# Side-chain replacements in a minibinder against RsfS

The target was the bacterial ribosomal silencing factor RsfS.

Target sequence: MQAKQQALLCASYALDKKAFDVRLLDVTGKSSLTDFLLIVSGGSDRQVGAIAESIELGMKKEHDVMPLAVEGKQEGRWVLLDYGDVMVHVFQQAVRQYYDLEGLWTEAPEVPIEEIEGA

Starting binder sequence: GREELIREVLELARQVLEVAERLEASGLSTPFTQVMVIFAEKTVERGEKELRSQSDEELEIGIQARSDFIKIFERKLQ

This is the structural model for those sequences.
């Protein structure tokens, strides 16, 4: 499965649980850590947990893809799902605004919203 | 007070870096720890001057988030 396609699937599962401010950044060649960053928000720790679970279960059940690591799920304020070539960041809105993660890659191309929302 | 919140943010940022060094020395560093190190280094580099521009609410969010990172990292160590 290509990294961009994997990221778009993750985004669709996040949207199923009402994730908002969904952004997908192509960081290929700009980060040694991954190729795509999917960044989404939830309004509460419970919604952040539900979003992360929707991605995890959807990827496993429908595509037989499991993350290499899941971090921060117990706290529910900033969850990382590490799929290798795709890093998924699920934030509580206030924590996302505080860190401005995407500010680390201001020159990275952004995948258009039309592709993310299942055009 | 407010000065205590600022000092706490800086102290927690330094603790994130210290625990991250222990993770690296143990072969347990991950992309997640590397992202947290980037932010902790920026906080320490910018110092109290930048933190003075944050509201009390922002400082509290930063304290909680960094405390979460430290807890996550320490669980990886034991």
């Amino acid at each position: 499965m290509q990294a961009k396609q994997q990221a778009l699937l993750c985004a669709s599962y996040a949207l199923d649980k009402k994730a908002f401010d969904v952004r997908l950044l192509d960081v290929t060649g700009k980060s040694s850590l991954t190729d795509f960053l999917l960044i989404v928000s939830g309004g509460s720790d419970r919604q952040v947990g539900a979003i992360a679970e929707s991605i995890e279960l959807g990827m496993k059940k429908e595509h037989d893809v499991m993350p290499l690591a899941v971090e921060g799920k117990q706290e529910g304020r900033w969850v990382l799902l590490d799929y290798g070539d795709v890093m998924v960041h699920v934030f509580q809105q206030a924590v996302r605004q505080y860190y401005d993660l995407e500010g680390l890659w201001t020159e990275a191309p952004e995948v258009p919203i039309e592709e993310i929302e299942g055009a | 007070g407010r000065e205590e919140l600022i000092r706490e943010v800086l102290e927690l940022a330094r603790q994130v870096l210290e625990v991250a060094e222990r993770l690296e020395a143990s072969g347990l560093s991950t992309p997640f720890t590397q992202v947290m190190v980037i932010f902790a280094e920026k906080t320490v580099e910018r110092g109290e001057k930048e933190l003075r521009s944050q509201s009390d609410e922002e400082l509290e969010i930063g304290i909680q988030a960094r405390s979460d990172f430290i807890k996550i990292f320490e669980r990886k160590l034991q």

All structures were computed, and every outcome came from comparing predicted interfaces rather than from measurement.

## The aromatic surface around target W78, Y98 and Y99

The first variant carried R66K+I72H, and predicted binding deteriorated sharply relative to the starting design. On binder helix 4, R66 had hydrogen-bonded to and rested against target Y98, while I72 had lain against target G72 and E75. The variant could not be placed reliably on the target, so the responsible replacement remained unknown. The starting sequence stayed as the working design.

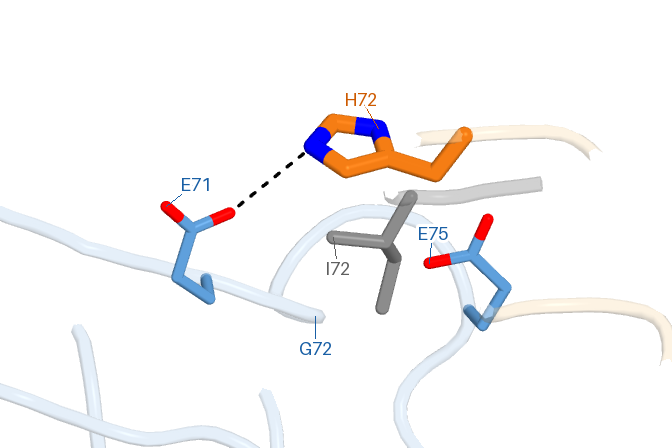
Binder I72H near target E71, G72 and E75, with the old side chain in gray, the new one in orange and target residues in blue. Here and below, any dashes link polar atoms that lie close in one sampled model; only those that persist from model to model count as bonds in the text.

The sequence containing F39R+I61L was predicted to bind far more loosely than the working design. F39, on binder helix 2, had sat among target W78, Y99, L101 and L104, and I61, on helix 4, had met target V95 and Y98. No dependable binding mode emerged. Putting a charged arginine in a largely nonpolar patch was a plausible cause, although the leucine may have contributed.

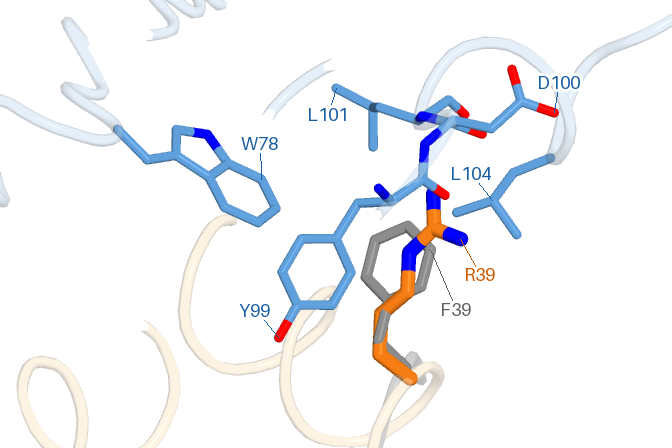
Binder F39R, overlaid on the earlier pose, with target W78, Y99, D100, L101 and L104.

The effect of E58Q+A65M was to boost predicted binding. Both positions lay on helix 4. Binder Q58 kept the glutamate's contact with target Y98, whereas M65 extended the alanine's contact with target Y99 to include R77, W78 and V95. The long, flexible methionine probably filled space that alanine had left empty, though the replacements were not tested separately. Binder R66 stopped packing against target Y98 but kept its hydrogen bond. This variant became the working design.

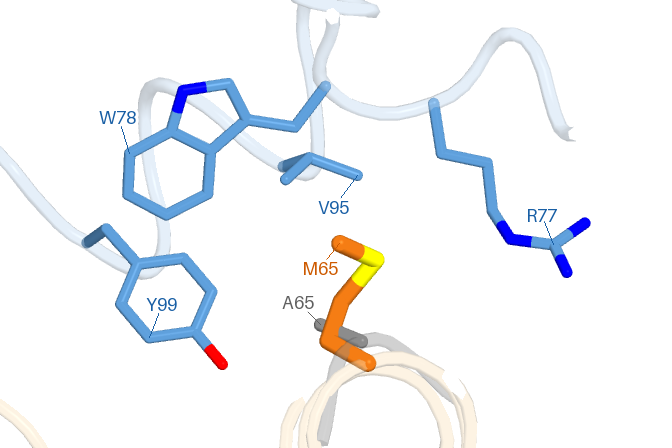
Binder A65M with target R77, W78, V95 and Y99.

With F32L+M65G, the binder's modelled hold on the target loosened greatly. On helix 2, leucine kept the contacts of F32 with target E71 and L80 and added W78. Glycine at binder position 65, however, only grazed target Y99, and binder Q54 lost its hydrogen bond to target Y98. Glycine has no side chain to bury and tends to destabilize helices, which offered a likely explanation without excluding a cost from F32L.

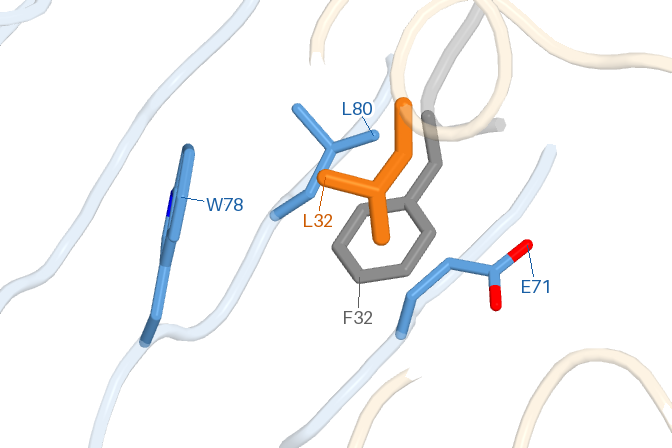
Binder F32L with target E71, W78 and L80.

After Q58M+K76A, the complex was predicted to form much less readily. Methionine still lay against target Y98, but alanine, near the end of helix 4, gave up the salt bridge between binder K76 and target E71. The binder's loop residue Q54 also lost both its hydrogen bond and its packing with target Y98. Either loss of polar contact could have accounted for the decline.

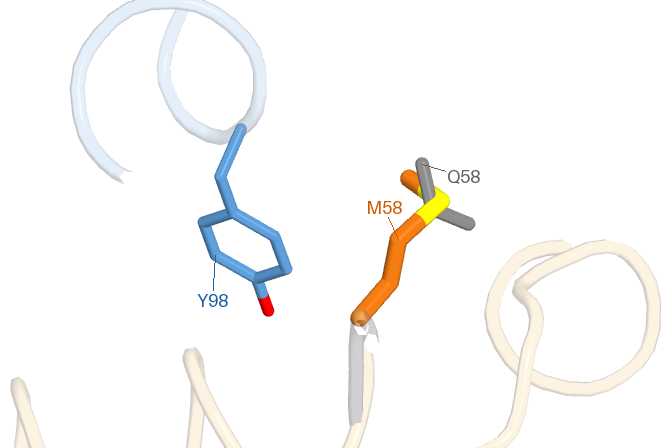
Binder Q58M beside target Y98.

Evaluation of F32L+K42D, both on helix 2, suggested far poorer predicted binding. Binder L32 met target W78 in place of L80, and D42 lost the lysine's faint contact with target L104. Binder F39 also came away from target W78 and L104, and the hydrogen bond from binder Q54 to target Y98 disappeared again. The pair appeared to disturb the seating of helix 2 beyond the replaced positions.

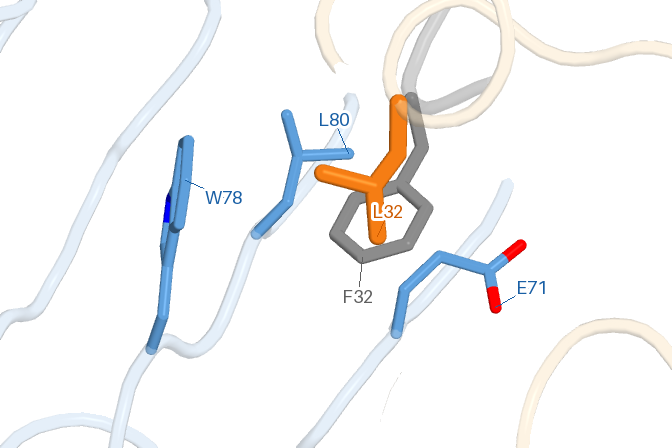
Binder F32L beside target E71, W78 and L80.

Next came F39Y+R66Y, and computed binding deteriorated markedly against the working design. Binder Y39 retained the phenylalanine's neighbours, whereas Y66 only brushed target Y98 and Y99 and lacked the arginine's hydrogen bond. Binder Q54 lost contact with target Y98, as did binder M36 with target W78. A poorly accommodated hydroxyl at position 39 or a bulky ring at 66 might have been responsible.

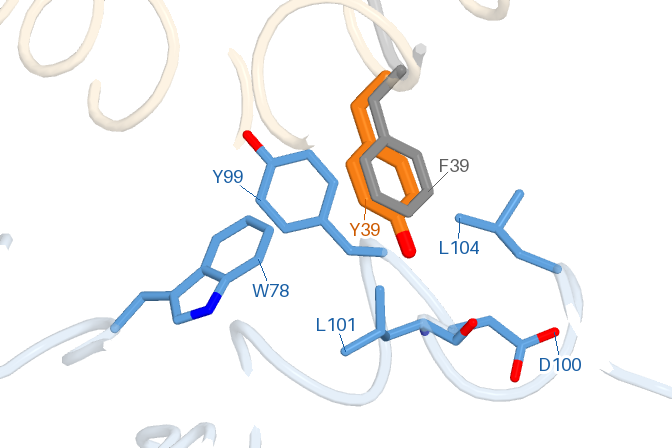
Binder F39Y with target W78, Y99, D100, L101 and L104.

The sequence containing M65E alone was predicted to bind much more loosely. Methionine had been surrounded by target R77, W78, V95 and Y99, and the glutamate variant had no trustworthy placement. This single replacement showed that position 65 mattered in its own right. Although target R77 offered a possible charge partner, the site seemed too nonpolar to repay the cost of stripping water from a carboxylate.

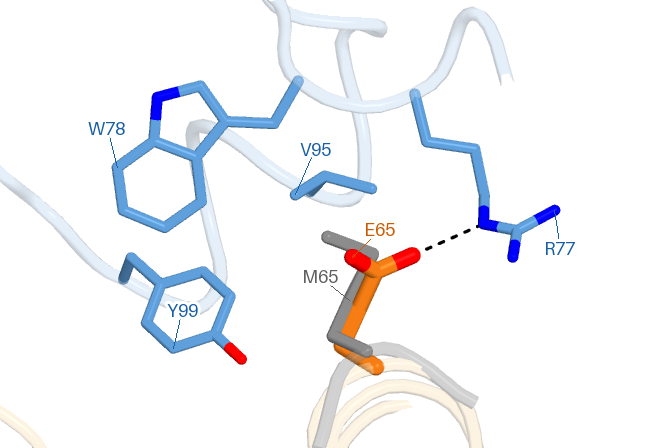
Binder M65E with target R77, W78, V95 and Y99.

What Q34I+G62A did was to reduce predicted binding substantially. On helix 2, isoleucine touched target L33 as lightly as glutamine had. On helix 4, the new methyl group of A62 pressed against target Y98, and the hydrogen bond from binder R66 switched from target Y98 to Y99. The added contact may have reflected crowding where glycine had allowed a close approach, although Q34I could not be discounted.

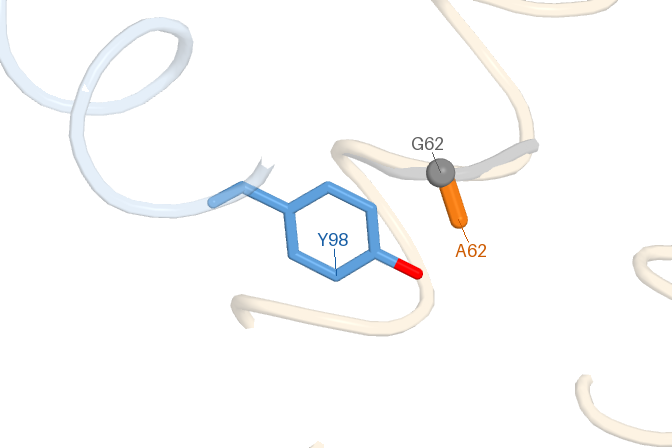
Binder G62A beside target Y98.

## Helix 2 and its neighbours, from the target strands to L104

With F32S, the modelled hold on the target tightened. Serine remained in contact with target strand residues E71 and L80, as phenylalanine had been, while binder P31 lost contact with target M87 and binder M36 with target W78. These contacts did not explain the gain. One possibility was that a small, neutral, polar group suited the surroundings of the target glutamate better than a large ring. F32S was carried into the working design.

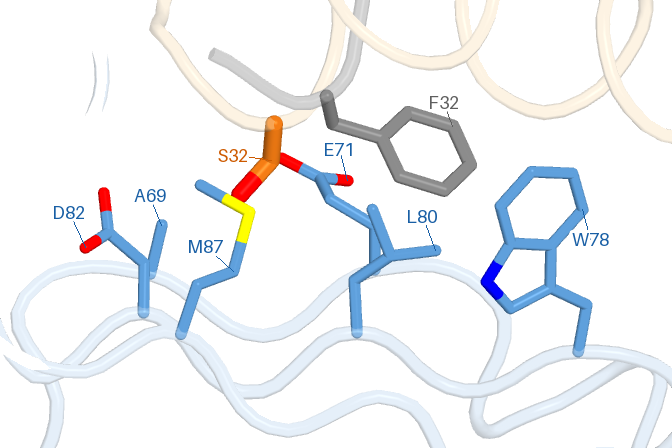
Binder F32S with target A69, E71, W78, L80, D82 and M87.

When the binder underwent K42L+G62A, its complex was expected to form far less readily. Leucine at position 42 only skimmed target L104, as lysine had. Binder A62 again met target Y98, the hydrogen bond from binder R66 again moved to target Y99, and binder I72 parted from target E75. The recurrence of this switch strengthened the suspicion that position 62 had little spare room, though G62A was never tested alone.

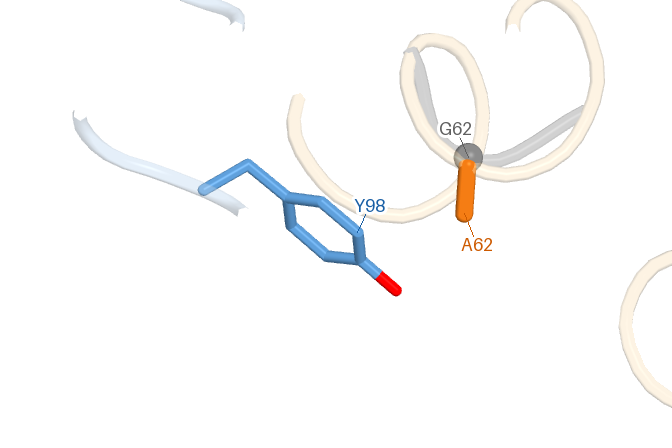
Binder G62A with target Y98.

Assessment of S32D pointed to much poorer predicted binding. Serine had lain against target E71 and L80, but with aspartate the binder's position became uncertain. Since aspartate is also small and polar, its charge was the likeliest cause. Target E71 and D82 were both nearby and would tend to repel another carboxylate.

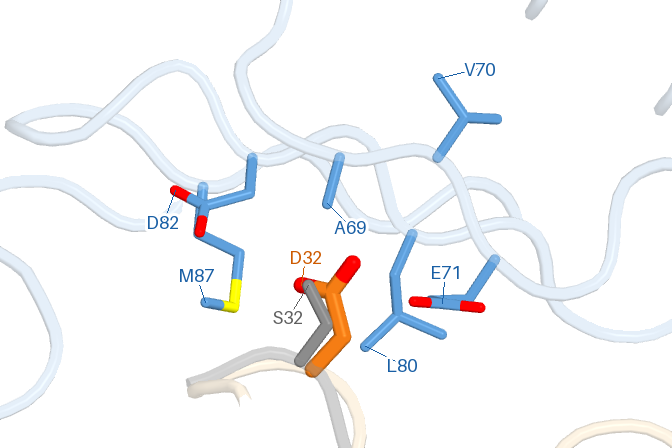
Binder S32D, overlaid on the earlier pose, with target A69, V70, E71, L80, D82 and M87.

For V35M+D68K, predicted binding fell far below that of the working design. V35, on helix 2, had nestled against target W78, L80 and M87, while D68, on helix 4, had touched target E75 and formed a salt bridge with target R77. No reliable complex was obtained. Lysine would have faced a like charge in that arginine, and methionine may have been too long for the valine's space.

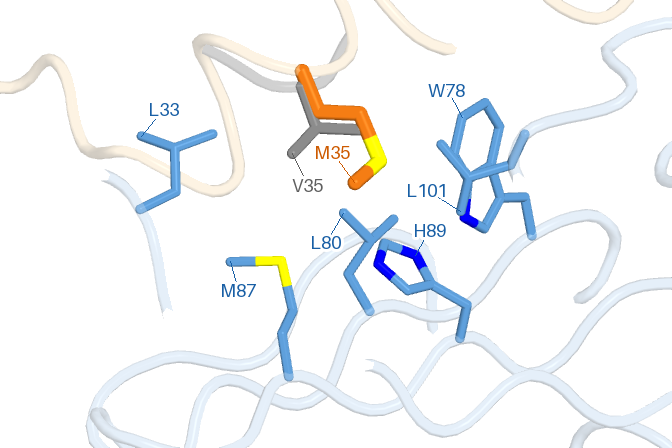
Binder V35M, overlaid on the earlier pose, with target L33, W78, L80, M87, H89 and L101.

The sequence containing I38F+R66L was predicted to bind more tightly. On helix 2, phenylalanine turned the isoleucine's marginal contact with target L104 into firm packing. Binder L66 made no lasting target contact, so the arginine's hydrogen bond to target Y98 was dispensable here. Binder S32 gained a hydrogen bond to target E71 while leaving L80, and binder M36 took over from V35 against target W78. Better nonpolar coverage and a small resettling of helix 2 may both have helped. Both replacements entered the working design, with their separate shares unresolved.

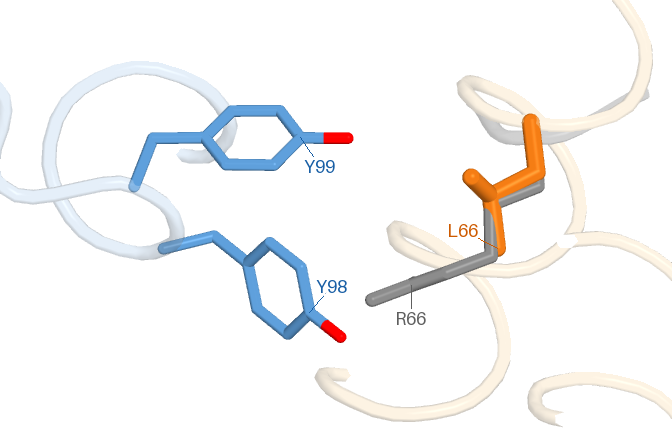
Binder R66L with target Y98 and Y99.

## Helix 4 and the charged edge at target E71, E75 and R77

The effect of R75K+K76R was to reduce predicted binding. At the end of helix 4, binder R76 preserved the salt bridge to target E71, but K75 lost the one that arginine had made with target E75. Net charge was unchanged, which suggested that the reach and broad guanidinium group of arginine were useful at position 75.

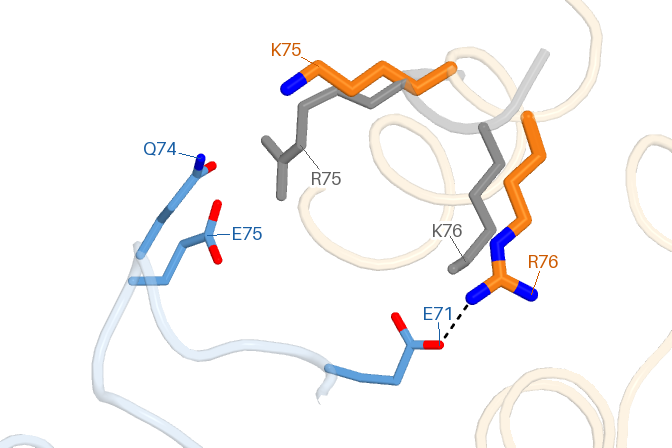
Binder K76R and R75K with target E71, Q74 and E75.

With A20V+I61V, the computed hold on the target was essentially unchanged. Position 20, on helix 1, had no sustained target contact before or after. The shorter binder V61 kept target V95 and Y98 but no longer reached A94. Gains elsewhere, including a hydrogen bond from binder T43 to target Y99, may have offset the lost packing. The working design was retained.

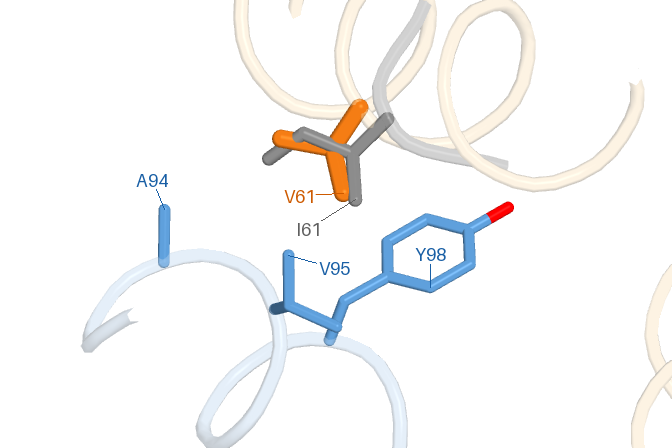
Binder I61V with target A94, V95 and Y98.

After G1S+Q64E, the complex was predicted to form about as readily as before. The binder's first residue remained without a target partner, while E64, on helix 4, kept the glutamine's packing against target R77 and added a salt bridge to it. That attraction may have been cancelled by the cost of desolvation, or limited because binder D68 already paired with the same arginine. Neither replacement was kept.

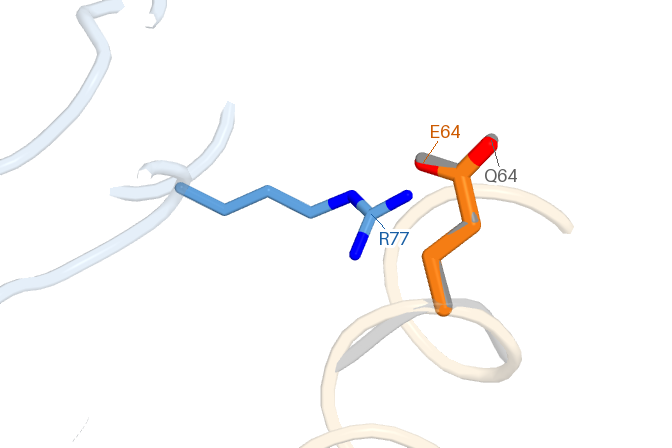
Binder Q64E beside target R77.

Modelling M65I+D68R suggested far poorer binding. Isoleucine kept the methionine's contacts with target R77, W78 and V95 but not Y99. Binder R68 formed a salt bridge with target E75 and lay against W78, giving up the aspartate's bridge to target R77. The binder shifted, and its S32 lost the hydrogen bond to target E71. The reversed charge, the branched isoleucine or both appeared to have pulled the wider interface out of register.

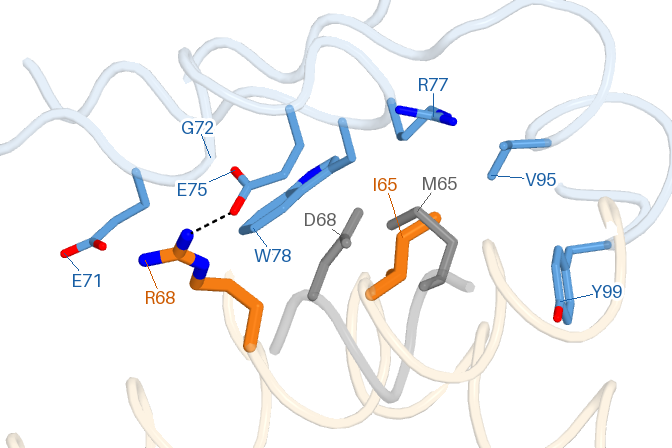
Binder M65I and D68R with target E71, G72, E75, R77, W78, V95 and Y99.

For V35S+D68L, predicted binding deteriorated severely relative to the working design. The binder adopted a different pose, in which S35 met target W105 instead of L80 and M87, and L68 met target E71 and L80 instead of E75 and R77. Removing a nonpolar contact and a salt bridge together probably left too little to specify the earlier orientation. The variant was not carried forward.

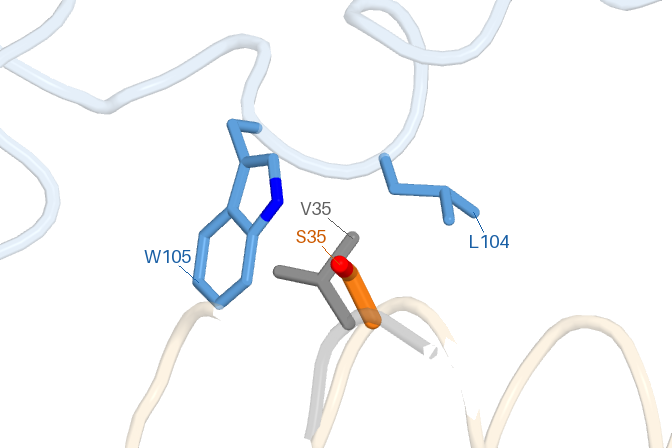
Binder V35S, with the old binder overlaid on the new pose, near target L104 and W105.

## The interface as a whole

The best design overall carried F32S+I38F+E58Q+A65M+R66L. It was predicted to bind far better than the starting design, and its interface was modelled with confidence.

Final binder sequence: GREELIREVLELARQVLEVAERLEASGLSTPSTQVMVFFAEKTVERGEKELRSQSDEQLEIGIQMLSDFIKIFERKLQ

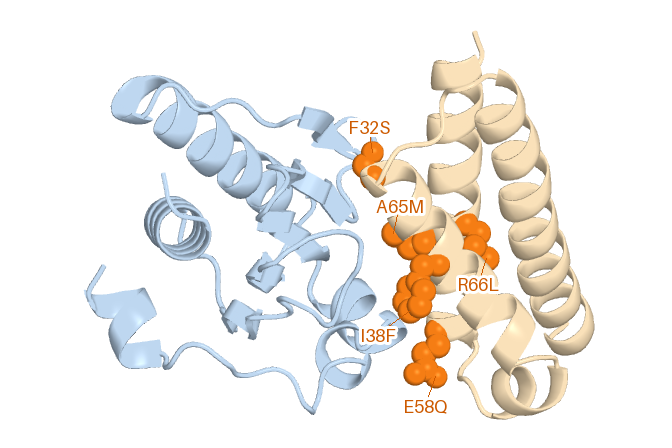
The whole final complex, with the target in pale blue, the binder in pale orange and side chains that differ from the start as orange spheres.

The predictions favored a nonpolar centre covering target W78, V95, Y98 and Y99. Binder M65 was its best-supported element, accompanied by the rings of F39 and F69, by M36, and by isoleucine or valine at 61. Binder V35 and F38 extended this surface to target L80, M87 and L104, while binder Q54 and Q58 lay against target Y98. Along the charged edge, the predictions favored a small, neutral hydrogen-bond donor at binder position 32, facing target E71. They also favored complementary charges at binder D68, R75 and K76, paired respectively with target R77, E75 and E71. Binder position 66 needed no target contact, and an added salt bridge at 64 brought no evident benefit.

The clearest feature to avoid was a negative charge at binder position 32 or 65, since each was tested alone. Paired replacements argued more tentatively against glycine or isoleucine at 65, arginine or tyrosine at 39, enlarging G62, replacing V35, and giving up the salt bridges of helix 4.